Mutating a minibinder against a Caudoviricetes peptidase

The target is a peptidase from Caudoviricetes, the tailed phages, and the sequence here may be just one domain of it. The site is a mostly helical surface mixing aromatic side chains with lysines and arginines. Every structure and binding effect below is a computational prediction, with no experimental measurement behind it.

Target: MIGLLDMASAMEVTVGWEMFLPAGWMGAYSAMTHSISLLLGMDEVEERSVMAHELGHAHYRHGHSDRGVEWHADKWAAHHLIDKREFFLASKDRPSLEVLADRLNVTPHLASVYIRSFRAPGMFLDFQPVKLQLQAPTYKQVCALAA

Starting binder, 83 residues: SEEARENWDRLHALLDAIAARDPELYDKIFEIPMDPDDPDDVDQMIESIRGFPPEKRRLAVEFFTRLLPGAPRVVERLERLLQ

The predicted pose of the binder on its target:
């Protein structure tokens, strides 16, 4: 988290923690206010992964959410949380996705995003694709609406 | 597939050989950005490898072509560096 908070400062994005977010959201980025909101009570790995995802939105200044926008935020997060050398060392014995994610100290979702970003899905057929996001729902930005 | 597993094993064998015989090249490879869908990453990858001596260039091209087989336009650019 300290390194991610330094990035937030460099981007001039404000970060706050909220007791409540819309159902299913663990974080949000608002382009209107250039701010990130994080749900209170996440464990360390979840919190870092959600923060990095919202920083991805802040980096691109995303004003909405769709599948492509979410992919770019996820890819940005994965590449900033996962060290290249650590990835190649941790993946050498072709572990399961859960074992790989644990070795890299990231969520299985972001580990899967990292693998898929190389556009070689056949290379990783022994890794299960993330189709169950068991502990962390997809994170989305929220534009503040002027009422 | 068995081909994908063999390619992954060959990629790691290449990295092990580079780390053992040319630690400087090993370090330089990991300084190169690797996102095949980011044009700035691809341009930087090509230019960094172009600047390598011929033997090191060959090894770097082999590494990235095994890493990025789903990016055929990037692979073509990499292979032209060996001509």

Mutations are always in the binder. Each variant is compared with the parent sequence, meaning the best design so far.

The first variant is H12K with E31M. In helix 1, H12 rests against target F88 and K92, while E31 in helix 2 grazes target K84. Benchmarked against the parent sequence, it ranks far lower for predicted binding. No reliable pose emerges. Lysine beside target K92 could be repelled, but either mutation may be responsible.

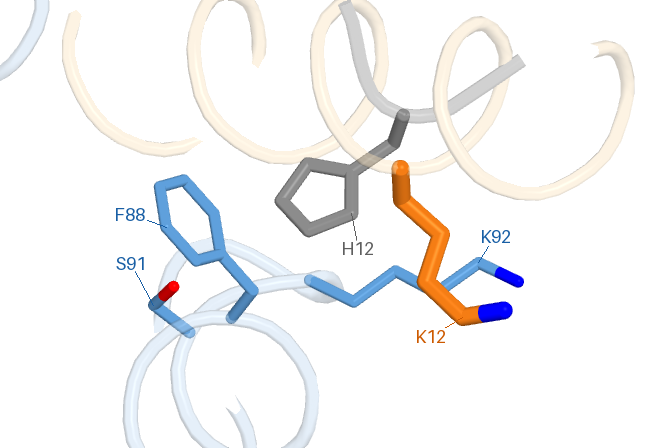
H12K on the parent's pose near target F88, S91 and K92, with the old side chain gray, the new one orange and target residues blue. Throughout, dashed lines are the polar contacts of just the one model drawn; the discussion ignores those that don't recur across predictions.

H12R comes with L67V, in helix 4, where the leucine touches target F88 and F118. Think of this pair as neutral for predicted binding. V67 keeps both contacts. R12 leaves F88 and sits by target K92, and the salt bridges from binder D9 and D16 go, though binder M34 gains target F88. Positive charge at 12 is apparently tolerable, so repulsion alone is a poor explanation for the previous result.

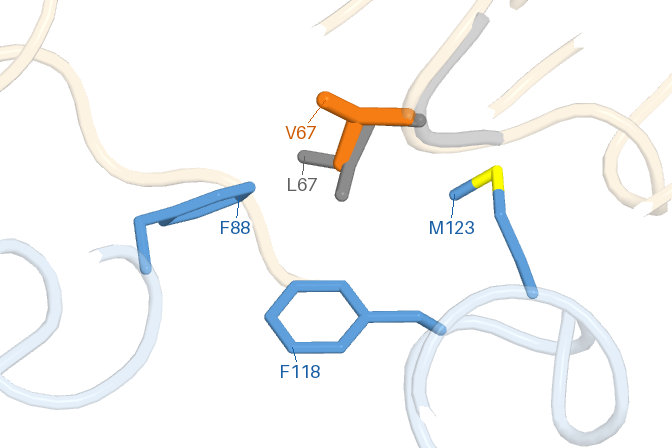
L67V with target F88, F118 and M123.

Next are N7G, D27G and F30V. N7 skims target M123, and D27 forms a salt bridge with target R85. F30, in helix 2, lies against target K84, R85 and F88, with its backbone hydrogen-bonded to K84. Here is the call: predicted binding is sharply down. The complex cannot be placed with confidence. Glycines can loosen helices, and valine probably covers too little of the ring's space.

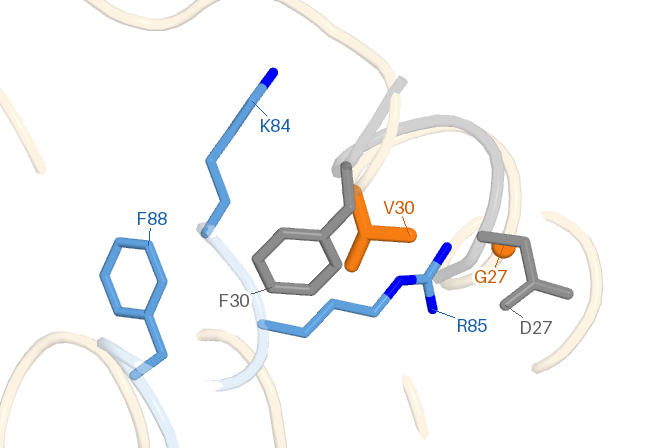
F30V and D27G on the parent's pose, with target K84, R85 and F88.

D27E lengthens the acid paired with target R85, while P33G and M34A alter the loop after helix 2, where P33 brushes target K84 and M34 leans on it. This combination weakens predicted affinity. E27 keeps the salt bridge, but A34 touches target F118 instead of K84, and binder F30 loses its backbone hydrogen bond. A floppier loop may hold K84 less well.

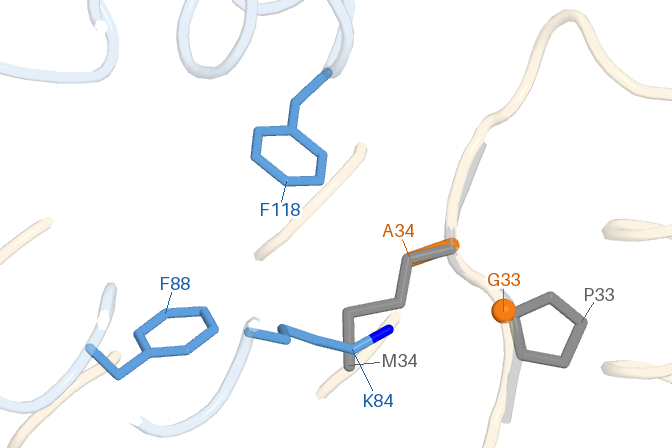
M34A and P33G with target K84, F88 and F118.

F30M and E31D change the ring lying across target K84, R85 and F88 and the acid at the edge of K84. Set against the parent sequence, this variant is an equivalent binder in the model. M30 preserves the ring's contacts and the backbone hydrogen bond, and D31 gains a salt bridge with target R85. A long, flexible hydrophobe seems able to stand in here, at least alongside D31.

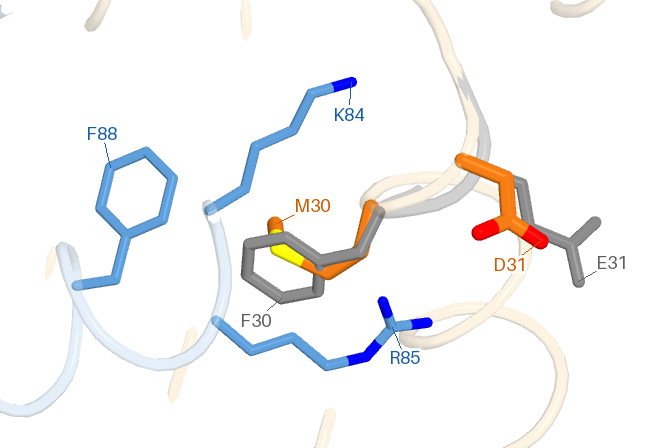
F30M and E31D with target K84, R85 and F88.

N7F, F30W and I32W add aromatic bulk. N7 only skims target M123, while F30 and loop residue I32 both hydrogen-bond to target K84 through their backbones. The variant ranks far below the parent sequence for predicted binding. F7 does settle against M123, but both hydrogen bonds vanish and binder F63 comes off target F88. The tryptophans may be too large for this stretch.

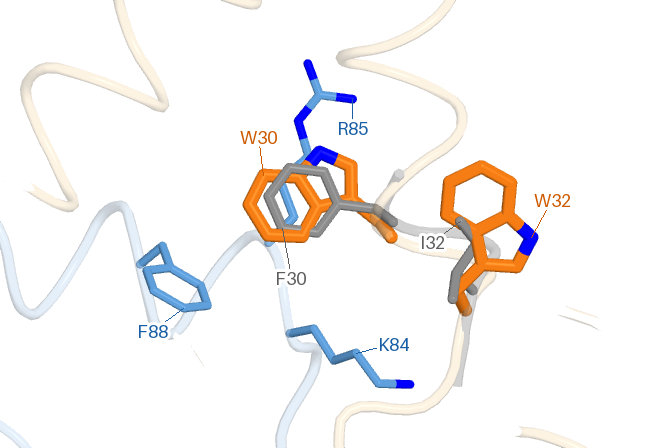
F30W and I32W with target K84, R85 and F88.

Then come Q44E, L68F and A71S. L68, in the loop after helix 4, contacts target F118, whereas Q44 in helix 3 and loop residue A71 have no lasting target contact. Think of this set as a predicted upgrade, and it becomes the parent sequence. F68 stays on F118, S71 just reaches target R119, and E44 remains clear. Binder Y26 also gains target R85, and binder P36 gains target S117. Pairing aromatic rings is a plausible benefit, though no mutation is tested alone.

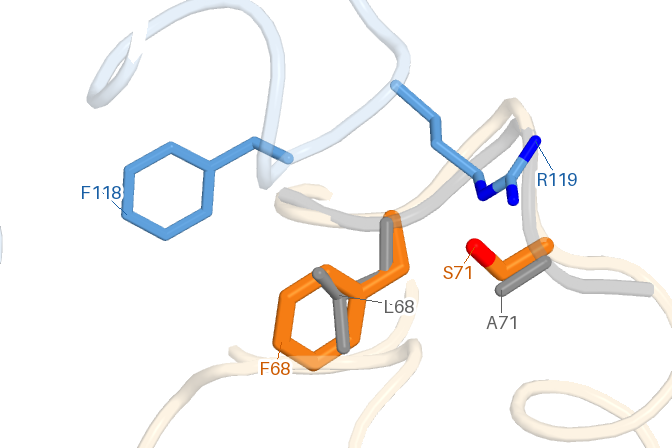
L68F and A71S with target F118 and R119.

A4G and D35P replace a helix 1 alanine nestled against target G122 and M123 and a loop aspartate salt-bridged to target K75. The predicted call is that binding is down. G4 keeps only a faint touch, P35 merely brushes target S117, and binder P36 loses target F118. The missing charge pair and thinner packing could both contribute.

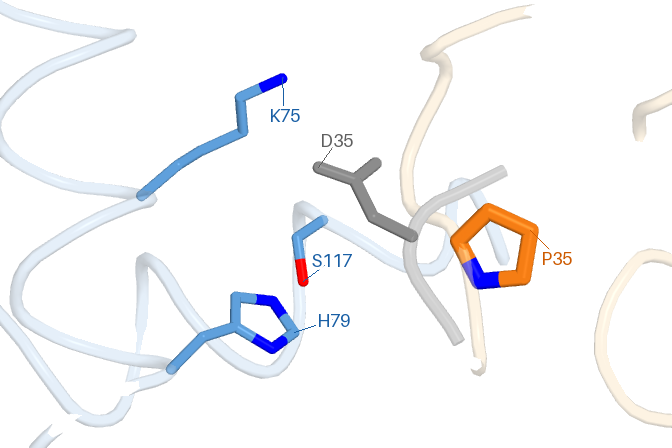
D35P with target K75, H79 and S117.

D35E lengthens that partner of target K75, and L67F enlarges the leucine on target F88 and F118. Together they greatly weaken predicted affinity. E35 trades the salt bridge for a hydrogen bond to target H79, while F67 keeps the leucine's partners. The acid's reach may matter, or the new ring may crowd its neighbors.

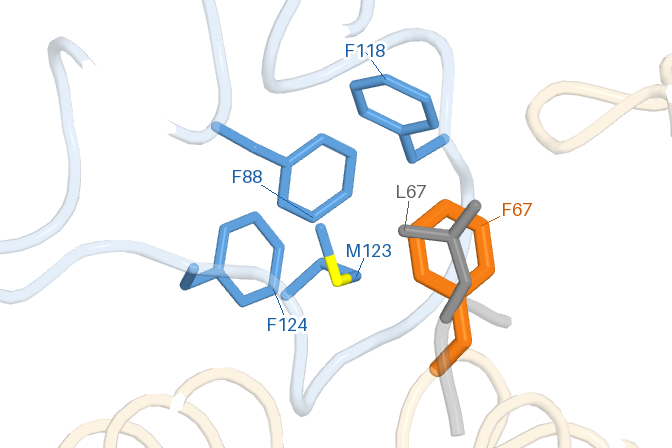
L67F with target F88, F118, M123 and F124.

S1D changes the N-terminal serine, which hardly meets target G122, and F63H changes a helix 4 ring resting on target F88. Against the parent sequence, this is a much weaker binder in the model. It has no dependable pose. My guess is that polar histidine suits the greasy surroundings of F88 poorly, though S1D cannot be excluded.

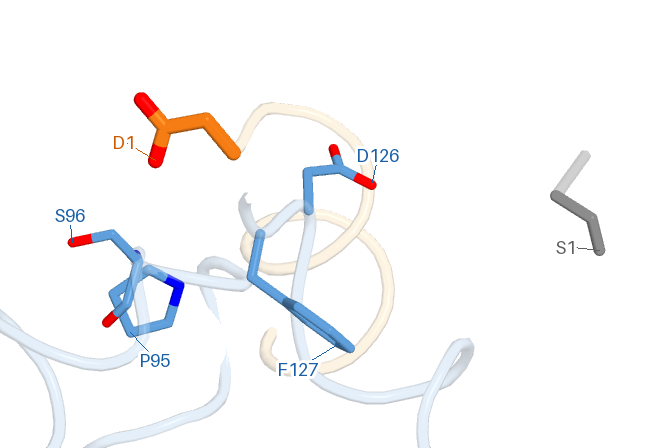
S1D on the parent's pose, with target P95, S96, D126 and F127.

E31F and L67P replace the acid grazing target K84 and the leucine touching target F88 and F118. Benchmarked against the parent sequence, the pair ranks far lower for predicted binding. No convincing complex forms. Proline lacks a backbone NH and could distort the end of helix 4, where it faces these rings.

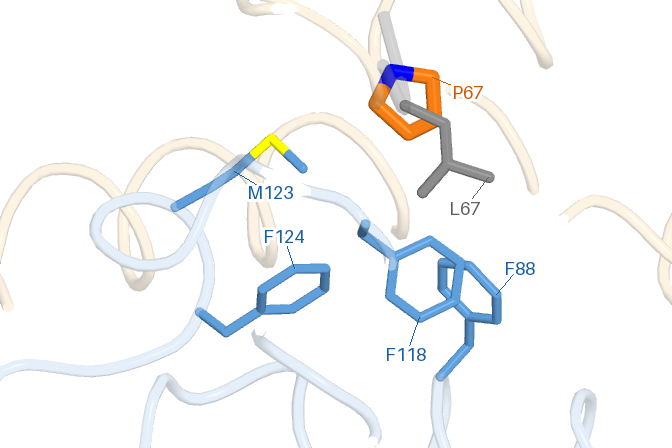
L67P on the parent's pose, with target F88, F118, M123 and F124.

L15F and L67F enlarge leucines in helices 1 and 4 that both contact target F88. Think of this as a large predicted downgrade. The binding pose is uncertain, perhaps because the extra rings overfill the space around F88. Both variants containing L67F fare badly, but each has another mutation too.

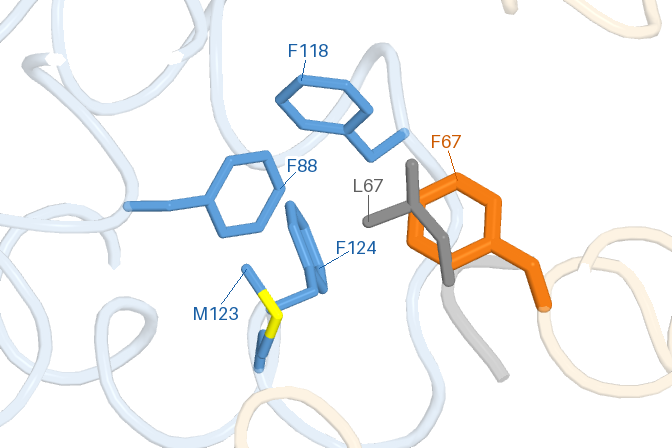
L67F with target F88, F118, M123 and F124.

W8A comes with R66T. In helix 1, W8 spreads across target F88, S91, R94, M123 and F124 and hydrogen-bonds to the S91 backbone. R66, in helix 4, glances off target M123. Here is the call: predicted binding is up, and both mutations join the parent sequence. A8 touches only M123, and T66 remains marginal. However, binder N7 and L11 now meet M123, and L11 also reaches target F124. Removing the indole may let helix 1 seat better, while losing an arginine may help against this basic site. Their shares cannot be separated.

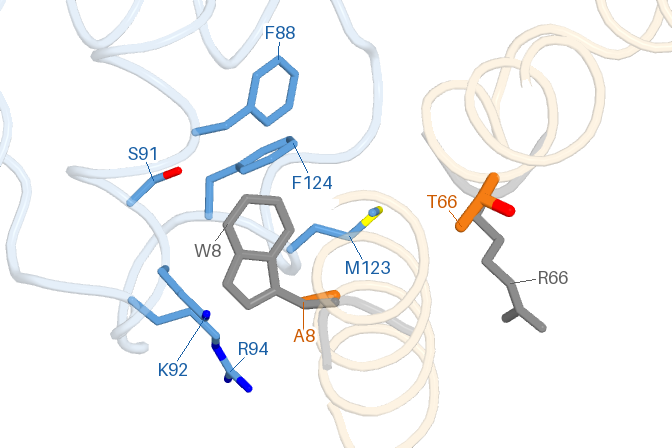
W8A and R66T with target F88, S91, K92, R94, M123 and F124.

A4P and D37E alter the alanine against target G122 and M123 and the loop aspartate salt-bridged to target R119. They leave predicted affinity about as it is, so neither is kept. P4 holds the same contacts, and proline is often tolerated near a helix's start. E37 retains R119 and adds a salt bridge to target K75 and a hydrogen bond to target W71. The contacts don't explain why that brings no gain.

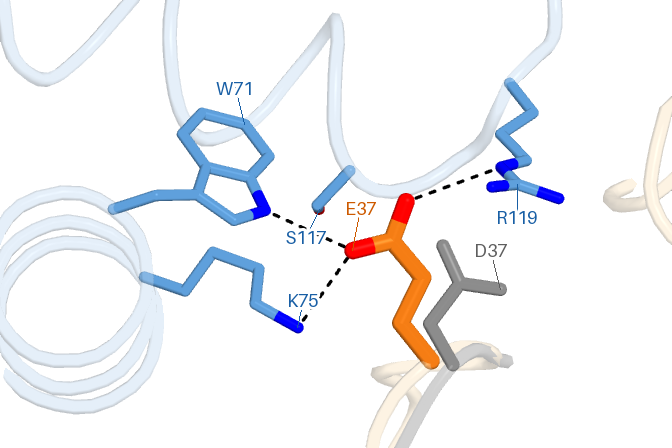
D37E with target W71, K75, S117 and R119.

Next are R5M, L15Q and F30A. R5 lies against the like-charged target R94, L15 touches target F88, and F30 covers target K84, R85 and F88. Set against the parent sequence, this is a far weaker predicted binder. Its placement is unreliable. Stripping hydrophobic cover from F88 probably outweighs any relief of repulsion at R94.

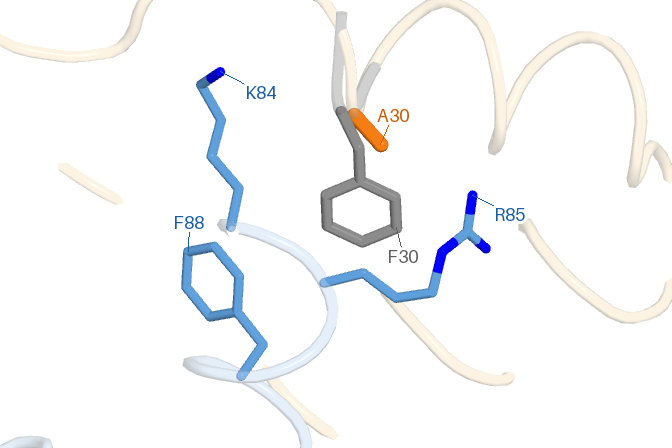
F30A on the parent's pose, with target K84, R85 and F88.

D27E, P33E and L67D change the partner of target R85, the proline beside target K84, and the leucine that now touches target F88, F118 and F124. The variant ranks far below the parent sequence for predicted binding. E27 keeps its salt bridge and E33 skims target H79. D67 abandons the rings for a salt bridge with target R119, and binder F30 loses its hydrogen bond to K84. The new charge pair seems poor compensation for the lost hydrophobic contact.

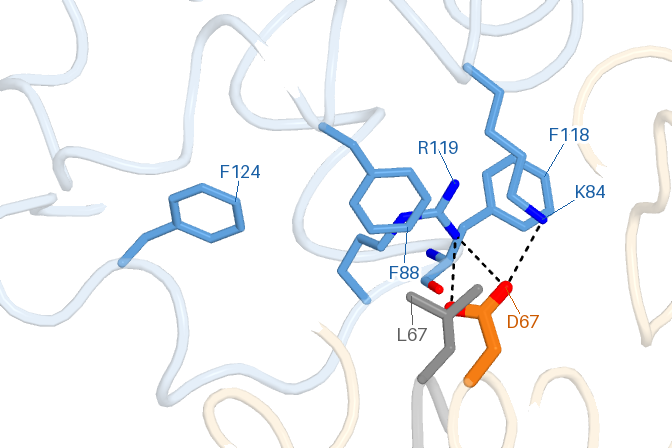
L67D with target K84, F88, F118, R119 and F124.

R5D, H12E and M34K affect the arginine by target R94, the histidine on target F88 and K92, and the methionine now on target K84 and F88. Think of these as a steep downgrade to predicted binding. No trustworthy pose results. The acids look complementary to R94 and K92 on paper, but all this puts charge around F88 and a lysine beside K84, which may cost more.

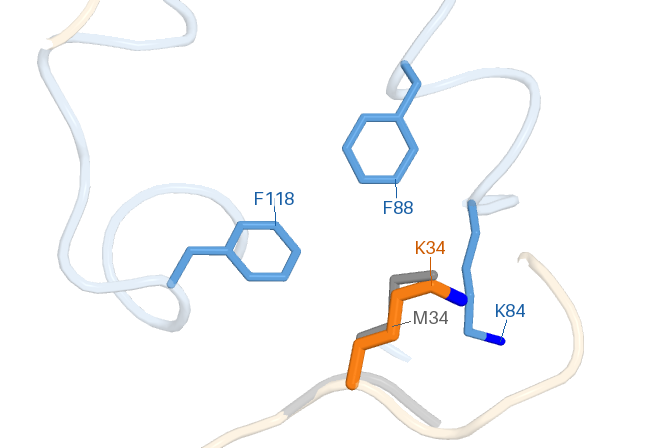
M34K on the parent's pose, with target K84, F88 and F118.

A4T and D35R replace the alanine on target G122 and M123 and the aspartate that touches target H79 and pairs with target K75. The call for predicted binding is down. T4 keeps its contacts, while R35 retains only H79. Binder D37 picks up K75, but binder N7 and P36 lose target M123 and S117, respectively. Reversing the charge beside K75 is a likely contributor.

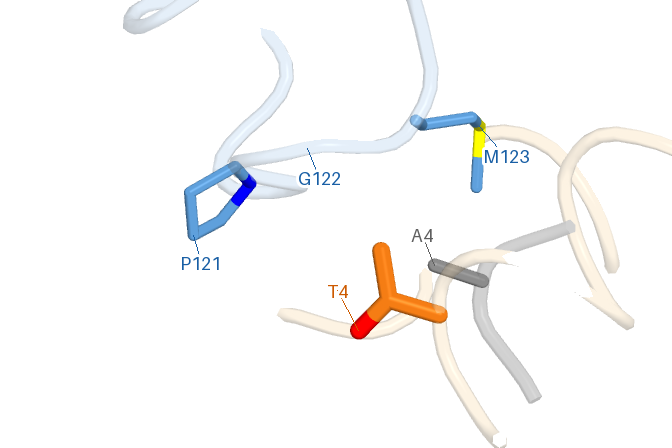
A4T with target P121, G122 and M123.

L11Y, Y26M and M34V change the leucine on target F88, M123 and F124, the tyrosine on target R85, and the methionine on target K84 and F88. They severely weaken predicted affinity. The model finds no firm pose. Tyrosine could crowd position 11, and valine may fall short at 34.

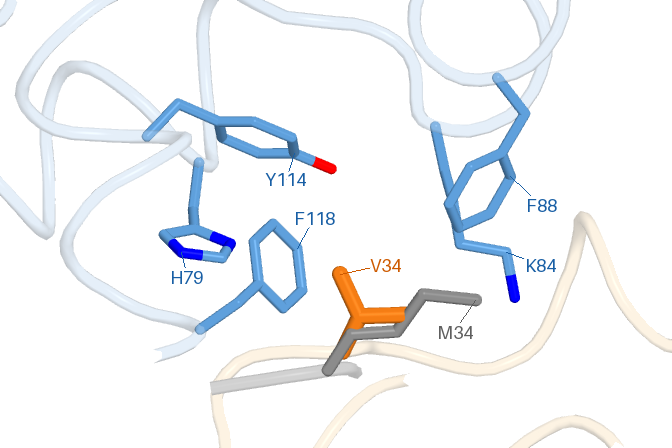
M34V with target H79, K84, F88, Y114 and F118.

The best design overall carries W8A, Q44E, R66T, L68F and A71S. It is predicted to bind better than the start, with a confidently modelled interface.

Final binder: SEEARENADRLHALLDAIAARDPELYDKIFEIPMDPDDPDDVDEMIESIRGFPPEKRRLAVEFFTTLFPGSPRVVERLERLLQ

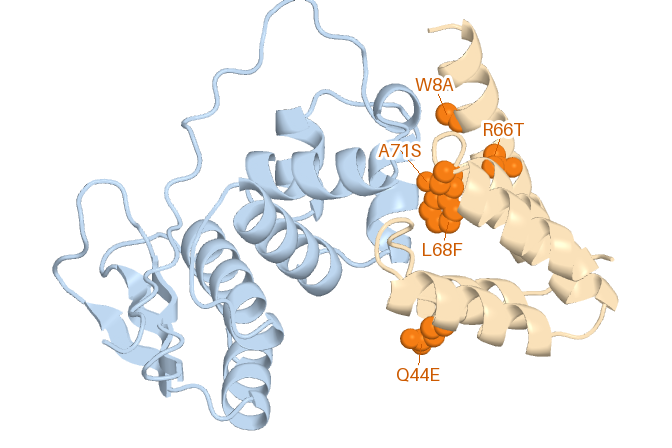
The final complex, with the target pale blue, the binder pale orange and the changed side chains as orange spheres.

The predictions favor closely fitted hydrophobic cover over target F88, supplied by binder L11, L15, F30, M34, F63 and L67, with H12 alongside. Binder F68 and P36 cover target F118, and A4, A8, L11 and P69 meet target M123. Position 30 appears to want phenylalanine or methionine, with its backbone bond to target K84 intact. Position 67 suits leucine or valine, and position 8 can be small.

Around that center, the favored design pairs binder acids with target bases: D16 with K92, D27 with R85, D35 with K75 and D37 with R119. Glutamate is tolerated at 37, while every variant replacing D35 ranks lower. The predictions argue against larger rings or most polar substitutions around target F88, proline at binder 67, and giving up hydrophobic contact for a salt bridge. Since every variant combines mutations, these preferences remain inferences.